The binder covers a mixed surface on its target, a DUF296 domain-containing protein from Caldisphaera sp. A helix offers hydrophobic and polar side chains, neighbouring strands carry charges of both signs, and loops complete the site. The binder is a nanobody of 118 residues that meets this surface with its three CDR loops and part of its framework.

Target sequence: MKHRIDKNFIIAKLDKDEDLMFQLENLAVLYNINAGIILTGIGMLKNFEVGYFNGSNYDSININERYELVSMHGSITKNEPRLHIHVGLASPKKELIGGHLIRATVDPLVELTILKIDGSFSRVYNPETNLKEFDPVI

Starting nanobody: QVQLVESGGGLVQAGGSLRLSCVVSGSIFNDYDTGWYRQAPGKQRELVAAITIYGKISYVDSVKGRFTISKDNAKKTVYLQMNSLKPEDTADYFCNLTRGYSLPPLVWGQGTQVTVSS

Modelled complex:
């Protein structure tokens, strides 16, 4: 992975066979990101899992083939889960699928831009939704 | 019911080595990613090393080449071999079960303290 910061923008290029979610955690530690917004992510992914929240758990699919990463957006918080990311992925037939990103491997590359915001974001458990919900205030 | 018990921490001089162990009780060990986290006093808990259910291993840059994560599925145990220890590695070390880092960790253990003296 190659990366730098320009003002509050963290720009990264991930290489083949890197773990996307792990490298996002690594960037959050390296740049002390306690509040972040994933502005863009483009490239290709393989061995990925995307889910749909059914009210209790994530119903997910695993795809081992390489897909085009056409959209990637999310938030980074100070506490777990630090990453909340949704993706759009295009098959070799150009059919679009997507959802809550659980895991992915980079192949051949991903280009990322993250906006680092001063202060912190939190995840706060809500028993009504059974989710640790985004809180931009605490 | 899942429980995690970390062990193998202690006091060591800089340049030394420690091997941490994490024993996971329950039947779900093989269904989750495993990782080692650390938390220094007054700091946030940070991911250090991980193994996915597919066997993909990742390290943060600060420990790469010094730390080795491994697991034994039969013993339901995750290991962290820590070599060339530095004072900045001083922290409480925790293992956890998770699914892809985008979901809440299933449960936290008590951790094991590592202190690296200069």
């Amino acid at each position: 992975m190659k990366h730098r910061i320009d003002k509050n923008f963290i720009i990264a290029k991930l290489d083949k066979d890197e773990d996307l979610m792990f490298q996002l955690e690594n960037l959050a530690v390296l740049y002390n990101i306690n509040a972040g917004i994933i502005l863009t992510g483009i490239g290709m992914l393989k061995n990925f899992e995307v889910g749909y929240f059914n009210g209790s758990n994530y119903d997910s699919i695993n795809i081992n083939e390489r897909y085009e990463l056409v959209s990637m957006h999310g938030s980074i918080t100070k506490n777990e889960p630090r990453l909340h990311i949704h993706v759009g992925l295009a098959s070799p037939k150009k059919e679009l699928i997507g959802g809550h990103l659980i895991r992915a491997t980079v192949d051949p590359l991903v280009e990322l831009t993250i906006l680092k915001i001063d202060g912190s974001f939190s995840r706060v458990y809500n028993p009504e939704t059974n989710l640790k919900e985004f809180d931009p205030v605490i | 019911q899942v429980q995690l018990v970390e062990s193998g921490g202690g006091l060591v001089q800089a340049g030394g080595s420690l091997r941490l162990s994490c024993v996971v009780s329950g039947s779900i060990f093989n269904d989750y990613d495993t990782g080692w986290y650390r938390q220094a006093p007054g700091k946030q808990r940070e991911l250090v090393a991980a193994i996915t259910i597919y066997g993909k291993i990742s390290y943060v840059d600060s420990v790469k080449g010094r730390f080795t994560i491994s697991k034994d599925n039969a013993k339901k145990t995750v290991y962290l071999q820590m070599n060339s220890l530095k004072p900045e590695d001083t922290a409480d070390y925790f293992c956890n079960l998770t699914r892809g880092y985008s979901l809440p960790p299933l449960v936290w253990g008590q951790g094991t303290q590592v202190t690296v003296s200069s």

Every structure and binding outcome described here is computed, not measured. Numbering is sequential along each chain, with no antibody scheme, and residues belong to the nanobody unless identified as the target's. Each step alters the template, the best design so far, and is judged against it.

The first step puts valine in place of Ser58, a CDR2 residue resting against Phe22 of the target helix. The change greatly weakens predicted binding. No reliable pose emerges, so it is only an inference that a branched side chain fits poorly beside the ring.

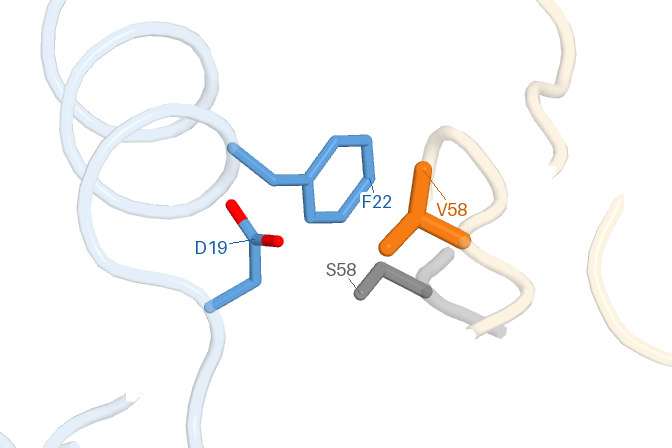
Valine (orange) in place of Ser58 (gray), with target Asp19 and Phe22 (blue). Each close-up shows one of several predicted models, with close polar atoms joined by dashes; a bond that most other predictions lack is treated as absent in the text.

Next come histidine in place of Lys56 and arginine in place of Ser58. The lysine, also in CDR2, hydrogen-bonds to the backbone of target Asp17 and lies against target Glu18 and Asp19. This variant may well bind far less tightly than the template, and the model cannot place it with confidence. Crowding near target Phe22 is plausible, but the two effects cannot be separated.

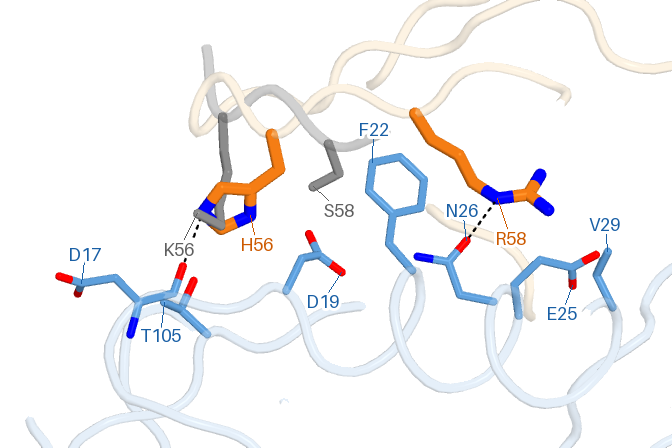
Histidine and arginine in place of Lys56 and Ser58, with target Asp17, Asp19 and Phe22.

Aspartate in place of Arg99 alters a CDR3 residue that forms a salt bridge with target Glu49, hydrogen-bonds to target Ser60 and lies near the like charge of target Arg103. It is predicted to make a much poorer binder, without a dependable pose. The reversed charge probably turns attraction to the glutamate into repulsion.

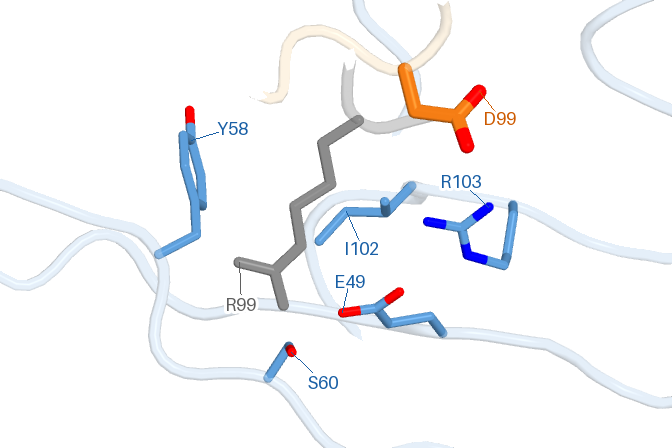
Aspartate in place of Arg99, laid onto the earlier pose, with target Glu49, Ser60 and Arg103.

Isoleucine in place of Lys56 removes the amine beside the target's acidic loop. It has essentially no effect on predicted binding, and the template stays. The isoleucine touches target Thr105 instead of the loop, suggesting that the lysine's contacts are replaceable.

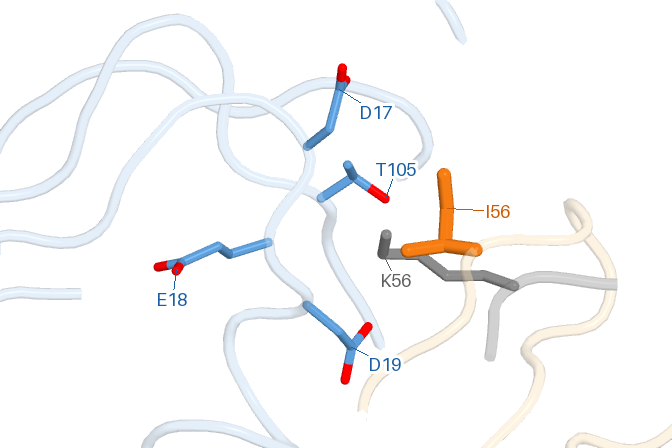
Isoleucine in place of Lys56, with target Asp17, Glu18, Asp19 and Thr105.

Glutamate in place of Arg99 tries a longer acid at the salt bridge with target Glu49. By prediction, the variant may well bind far less tightly than the template. Again no trustworthy pose appears, and extra reach seems no substitute for the arginine.

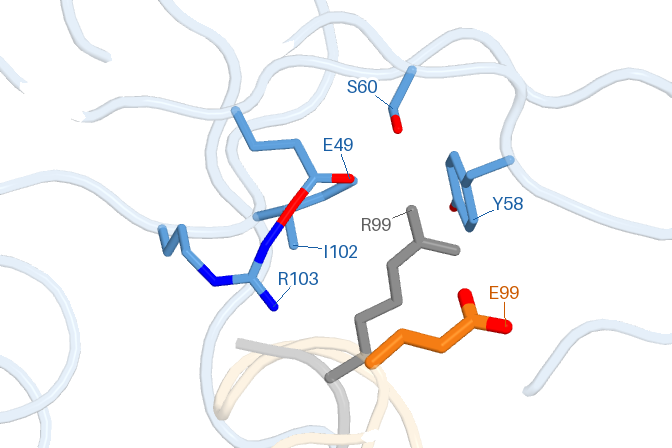
Glutamate in place of Arg99, with target Glu49, Ser60 and Arg103.

Valine in place of Ile28 shortens a CDR1 residue that has no stable contact with the target. It is predicted to make a better binder, and the variant becomes the template. Valine makes no stable contact either, and hydrogen bonds from Arg99 to target Ser60 and from the Ser102 backbone to target His100 disappear. The contacts do not explain the gain.

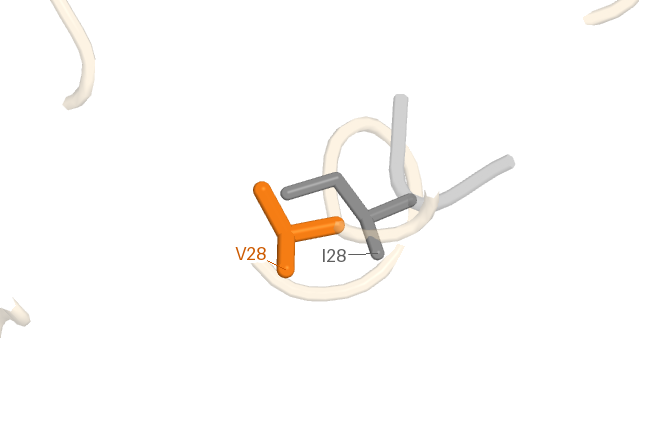
Valine in place of Ile28, with no target residue near enough to draw.

Asparagine in place of Tyr54 accompanies aspartate in place of Arg99. The CDR2 tyrosine hydrogen-bonds to target Asn62 and leans on target Arg103, while Arg99 pairs with target Glu49. Together the changes sharply weaken predicted binding and leave the pose uncertain. The aspartate was damaging alone, so little can be learned about the asparagine.

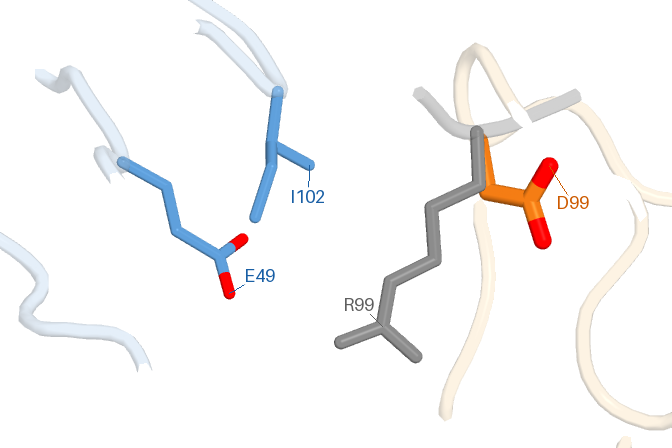
Aspartate in place of Arg99, with target Glu49 and Ile102.

Arginine in place of Tyr101 changes a CDR3 residue that, in this template, touches the target's Tyr58, Pro81, His84, His100 and Leu131 and makes hydrogen bonds with its His100 and Lys132. The modelled variant may well bind far more tightly, and it becomes the template. Arg101 lies along the target's Met21, Phe22 and Glu25, forming a salt bridge with the last. Tyr37 gains a hydrogen bond to the same glutamate, and the backbones of Arg99 and Ser102 bond to target Arg103 and His100, respectively. Arginine probably suits this helix because its stem covers hydrophobic surface while its tip meets an acid.

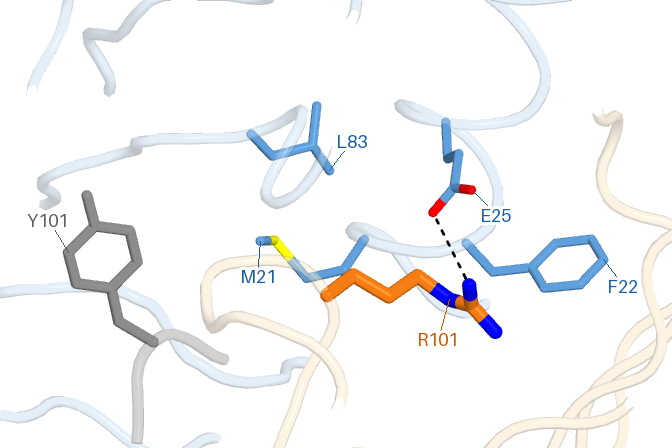
Arginine in place of Tyr101, the old binder laid onto the new pose, with target Met21, Phe22 and Glu25.

Leucine in place of Ala50 enlarges a CDR2 contact with target Phe22. The prediction is a much poorer binder. Leucine still touches the ring, but Arg101 no longer does, and Tyr37 and Leu47 lose contacts with target Glu25. The added bulk seems to disturb its neighbours' fit on the helix.

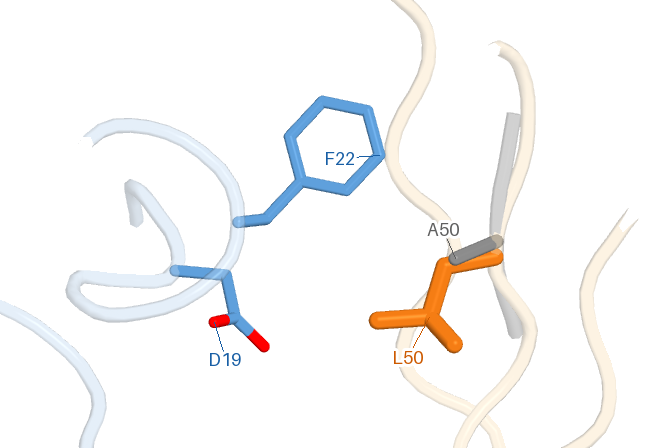
Leucine in place of Ala50, with target Asp19 and Phe22.

Alanine in place of Tyr54 comes with tryptophan in place of Pro105. The tyrosine meets target Asn62 and Arg103, and the CDR3 proline meets target Glu80. The pair greatly weakens computed binding. Neither new residue keeps a stable hold on the target, and either loss could be responsible.

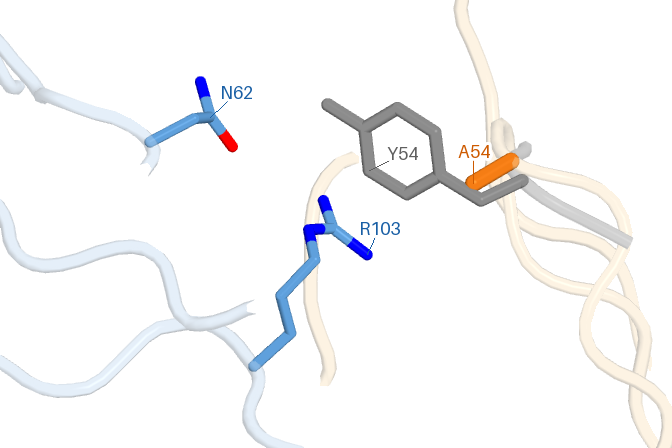
Alanine in place of Tyr54, with target Asn62 and Arg103.

Tyrosine in place of Lys56 sets a ring where lysine bonds to the backbone of target Asp17. Taken alone, it may well loosen predicted binding. The tyrosine touches target Asp17 and Thr105 and hydrogen-bonds to target Lys46 and Asn47, but Tyr54 trades target Asn62 for Asn64, and Arg101 fits less closely against target Glu25. The new contacts apparently fail to repay those disturbed.

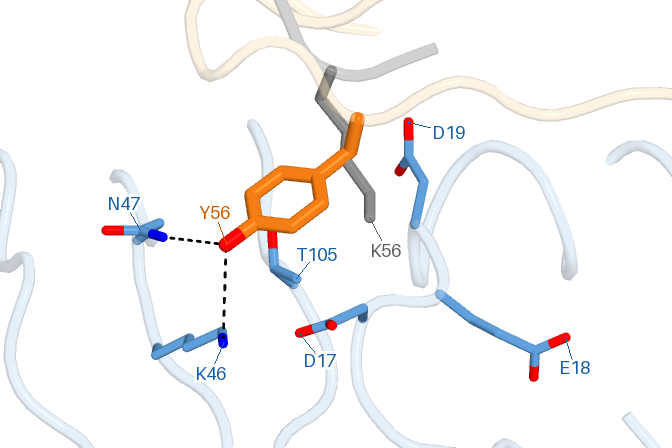
Tyrosine in place of Lys56, with target Asp17, Lys46, Asn47 and Thr105.

Isoleucine in place of Leu103 moves the branch of a CDR3 side chain lying on target Tyr58. It is predicted to give a poorer binder. Isoleucine keeps that contact and adds target Ile102, yet hydrogen bonds from Tyr37 to target Glu25 and from the Arg99 backbone to target Arg103 are lost. Branching near the backbone may shift the loop.

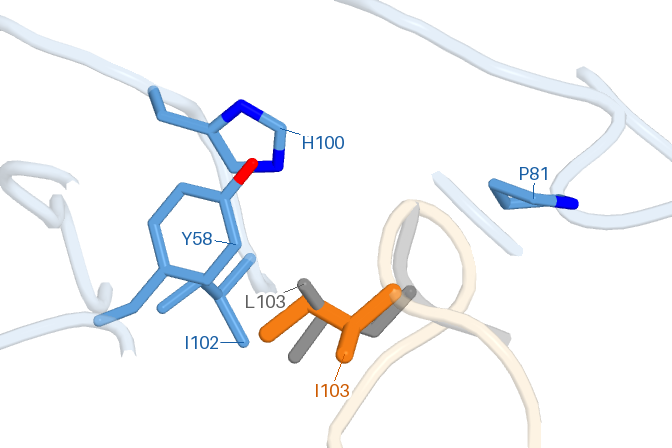
Isoleucine in place of Leu103, with target Tyr58, Pro81, His100 and Ile102.

Arginine in place of Lys56 and alanine in place of Ser58 alter the contacts with target Asp17 and Phe22, respectively. They weaken predicted binding. Alanine keeps its contact, while arginine gains a salt bridge with target Asp17 but approaches the positive target Lys46. That repulsion, or hydrogen bonds lost at Tyr37 and Tyr54, may outweigh the bridge, though neither change can be singled out.

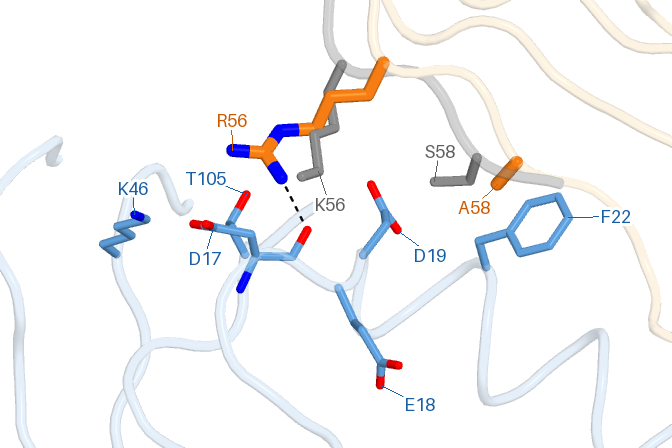
Arginine and alanine in place of Lys56 and Ser58, with target Asp17, Phe22 and Lys46.

Tyrosine in place of Asp33 is paired with glycine in place of Tyr59. The CDR1 aspartate forms a salt bridge with target Arg103, whereas Tyr59 in CDR2 only grazes target Phe22. The variant may well bind far less tightly in the prediction, which finds no reliable pose. Removing the bridge is a likely cause, although glycine could also loosen CDR2.

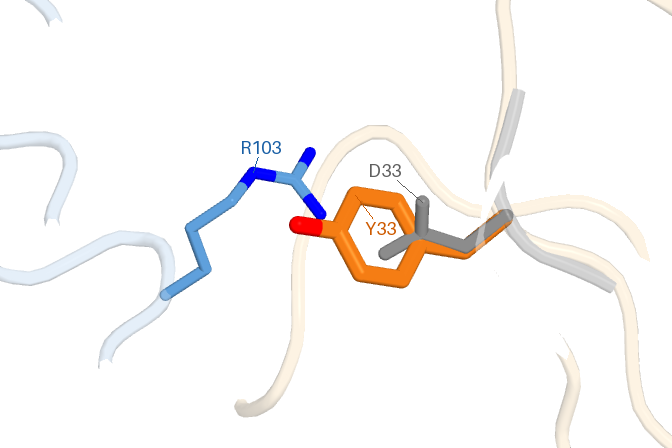
Tyrosine in place of Asp33, laid onto the earlier pose, with target Arg103.

Glutamate in place of Tyr59 and valine in place of Pro105 alter the glancing contact with target Phe22 and the packing against target Glu80. They are predicted to make a better binder, and both enter the template. Glu59 stays peripheral, while Val105 keeps the packing and adds a backbone hydrogen bond to target Glu80, which also gains a bond from Trp108. Valine has the backbone NH that proline lacks, a plausible explanation, but neither change is tested alone.

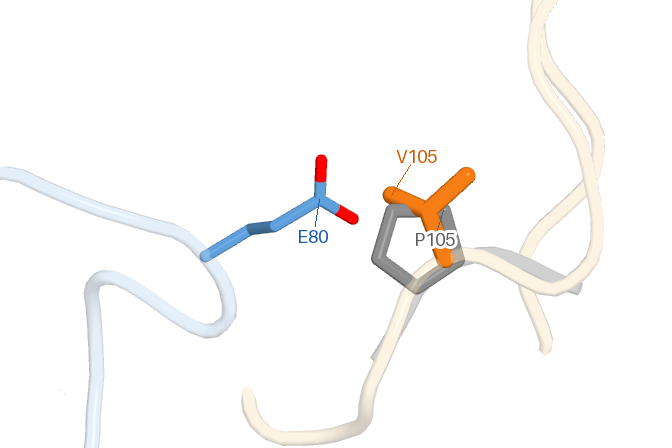
Valine in place of Pro105, with target Glu80.

Glycine in place of Pro104 removes a CDR3 ring that sits against target Pro81. It greatly weakens predicted binding. Glycine scarcely reaches that residue, and the loop probably loses both packing and rigidity.

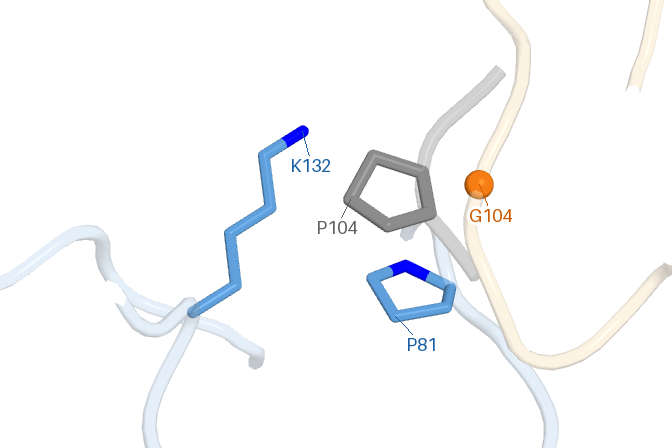
Glycine in place of Pro104, with target Pro81 and Lys132.

Valine in place of Ile53 trims a CDR2 residue that just brushes target Arg103. The modelled variant may well bind about as tightly as the template, which is retained. Valine's contact is equally faint, so the missing carbon seems to matter little.

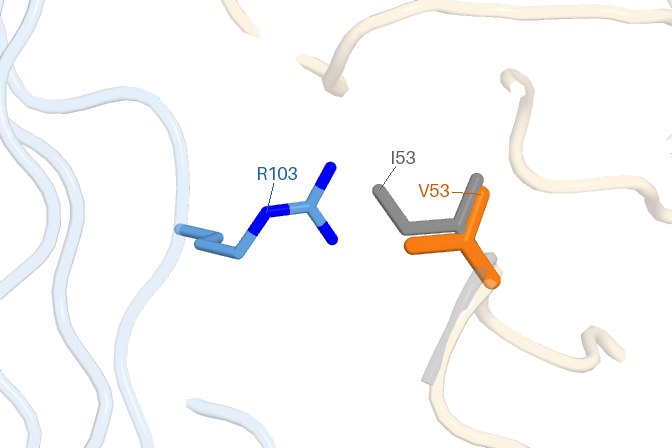
Valine in place of Ile53, with target Arg103.

The best design overall carries Val28, Glu59, Arg101 and Val105. It is predicted to bind far better than the starting nanobody, through a confidently modelled interface.

Final nanobody: QVQLVESGGGLVQAGGSLRLSCVVSGSVFNDYDTGWYRQAPGKQRELVAAITIYGKISEVDSVKGRFTISKDNAKKTVYLQMNSLKPEDTADYFCNLTRGRSLPVLVWGQGTQVTVSS

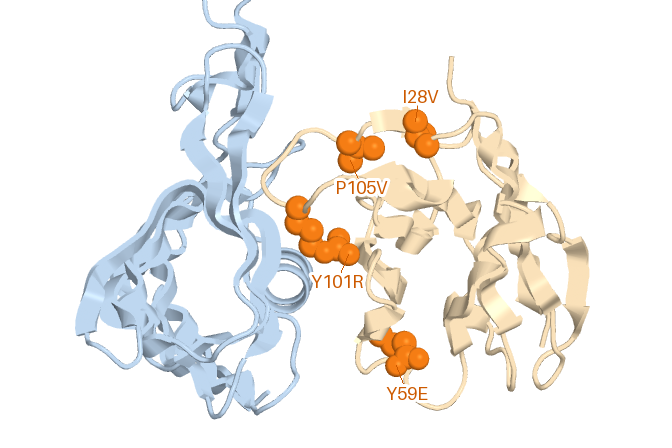
The whole final complex, with the target pale blue, the nanobody pale orange and the side chains that differ from the start as orange spheres.

The predictions favor a binder that answers three target charges: arginine at 101 for Glu25, arginine at 99 for Glu49 and, on less direct evidence, aspartate at 33 for Arg103. Around target Phe22 they favor small residues at 50 and 58, with framework Tyr37, Leu47 and Val60 also covering the helix. The preferred design keeps Tyr54 against target Asn62 and Arg103, Ser102 on target His100, leucine at 103 on target Tyr58 and proline at 104 on target Pro81. Valine at 105, bonding to target Glu80, is favored in combination with Glu59, and valine at 28 helps without an evident contact.

They disfavor acids at 99, added bulk at 50 or 58, isoleucine at 103 and glycine at 104. Position 53 accepts valine and position 56 accepts isoleucine, but tyrosine at 56 suggests that extra contacts are of little use when they displace existing ones.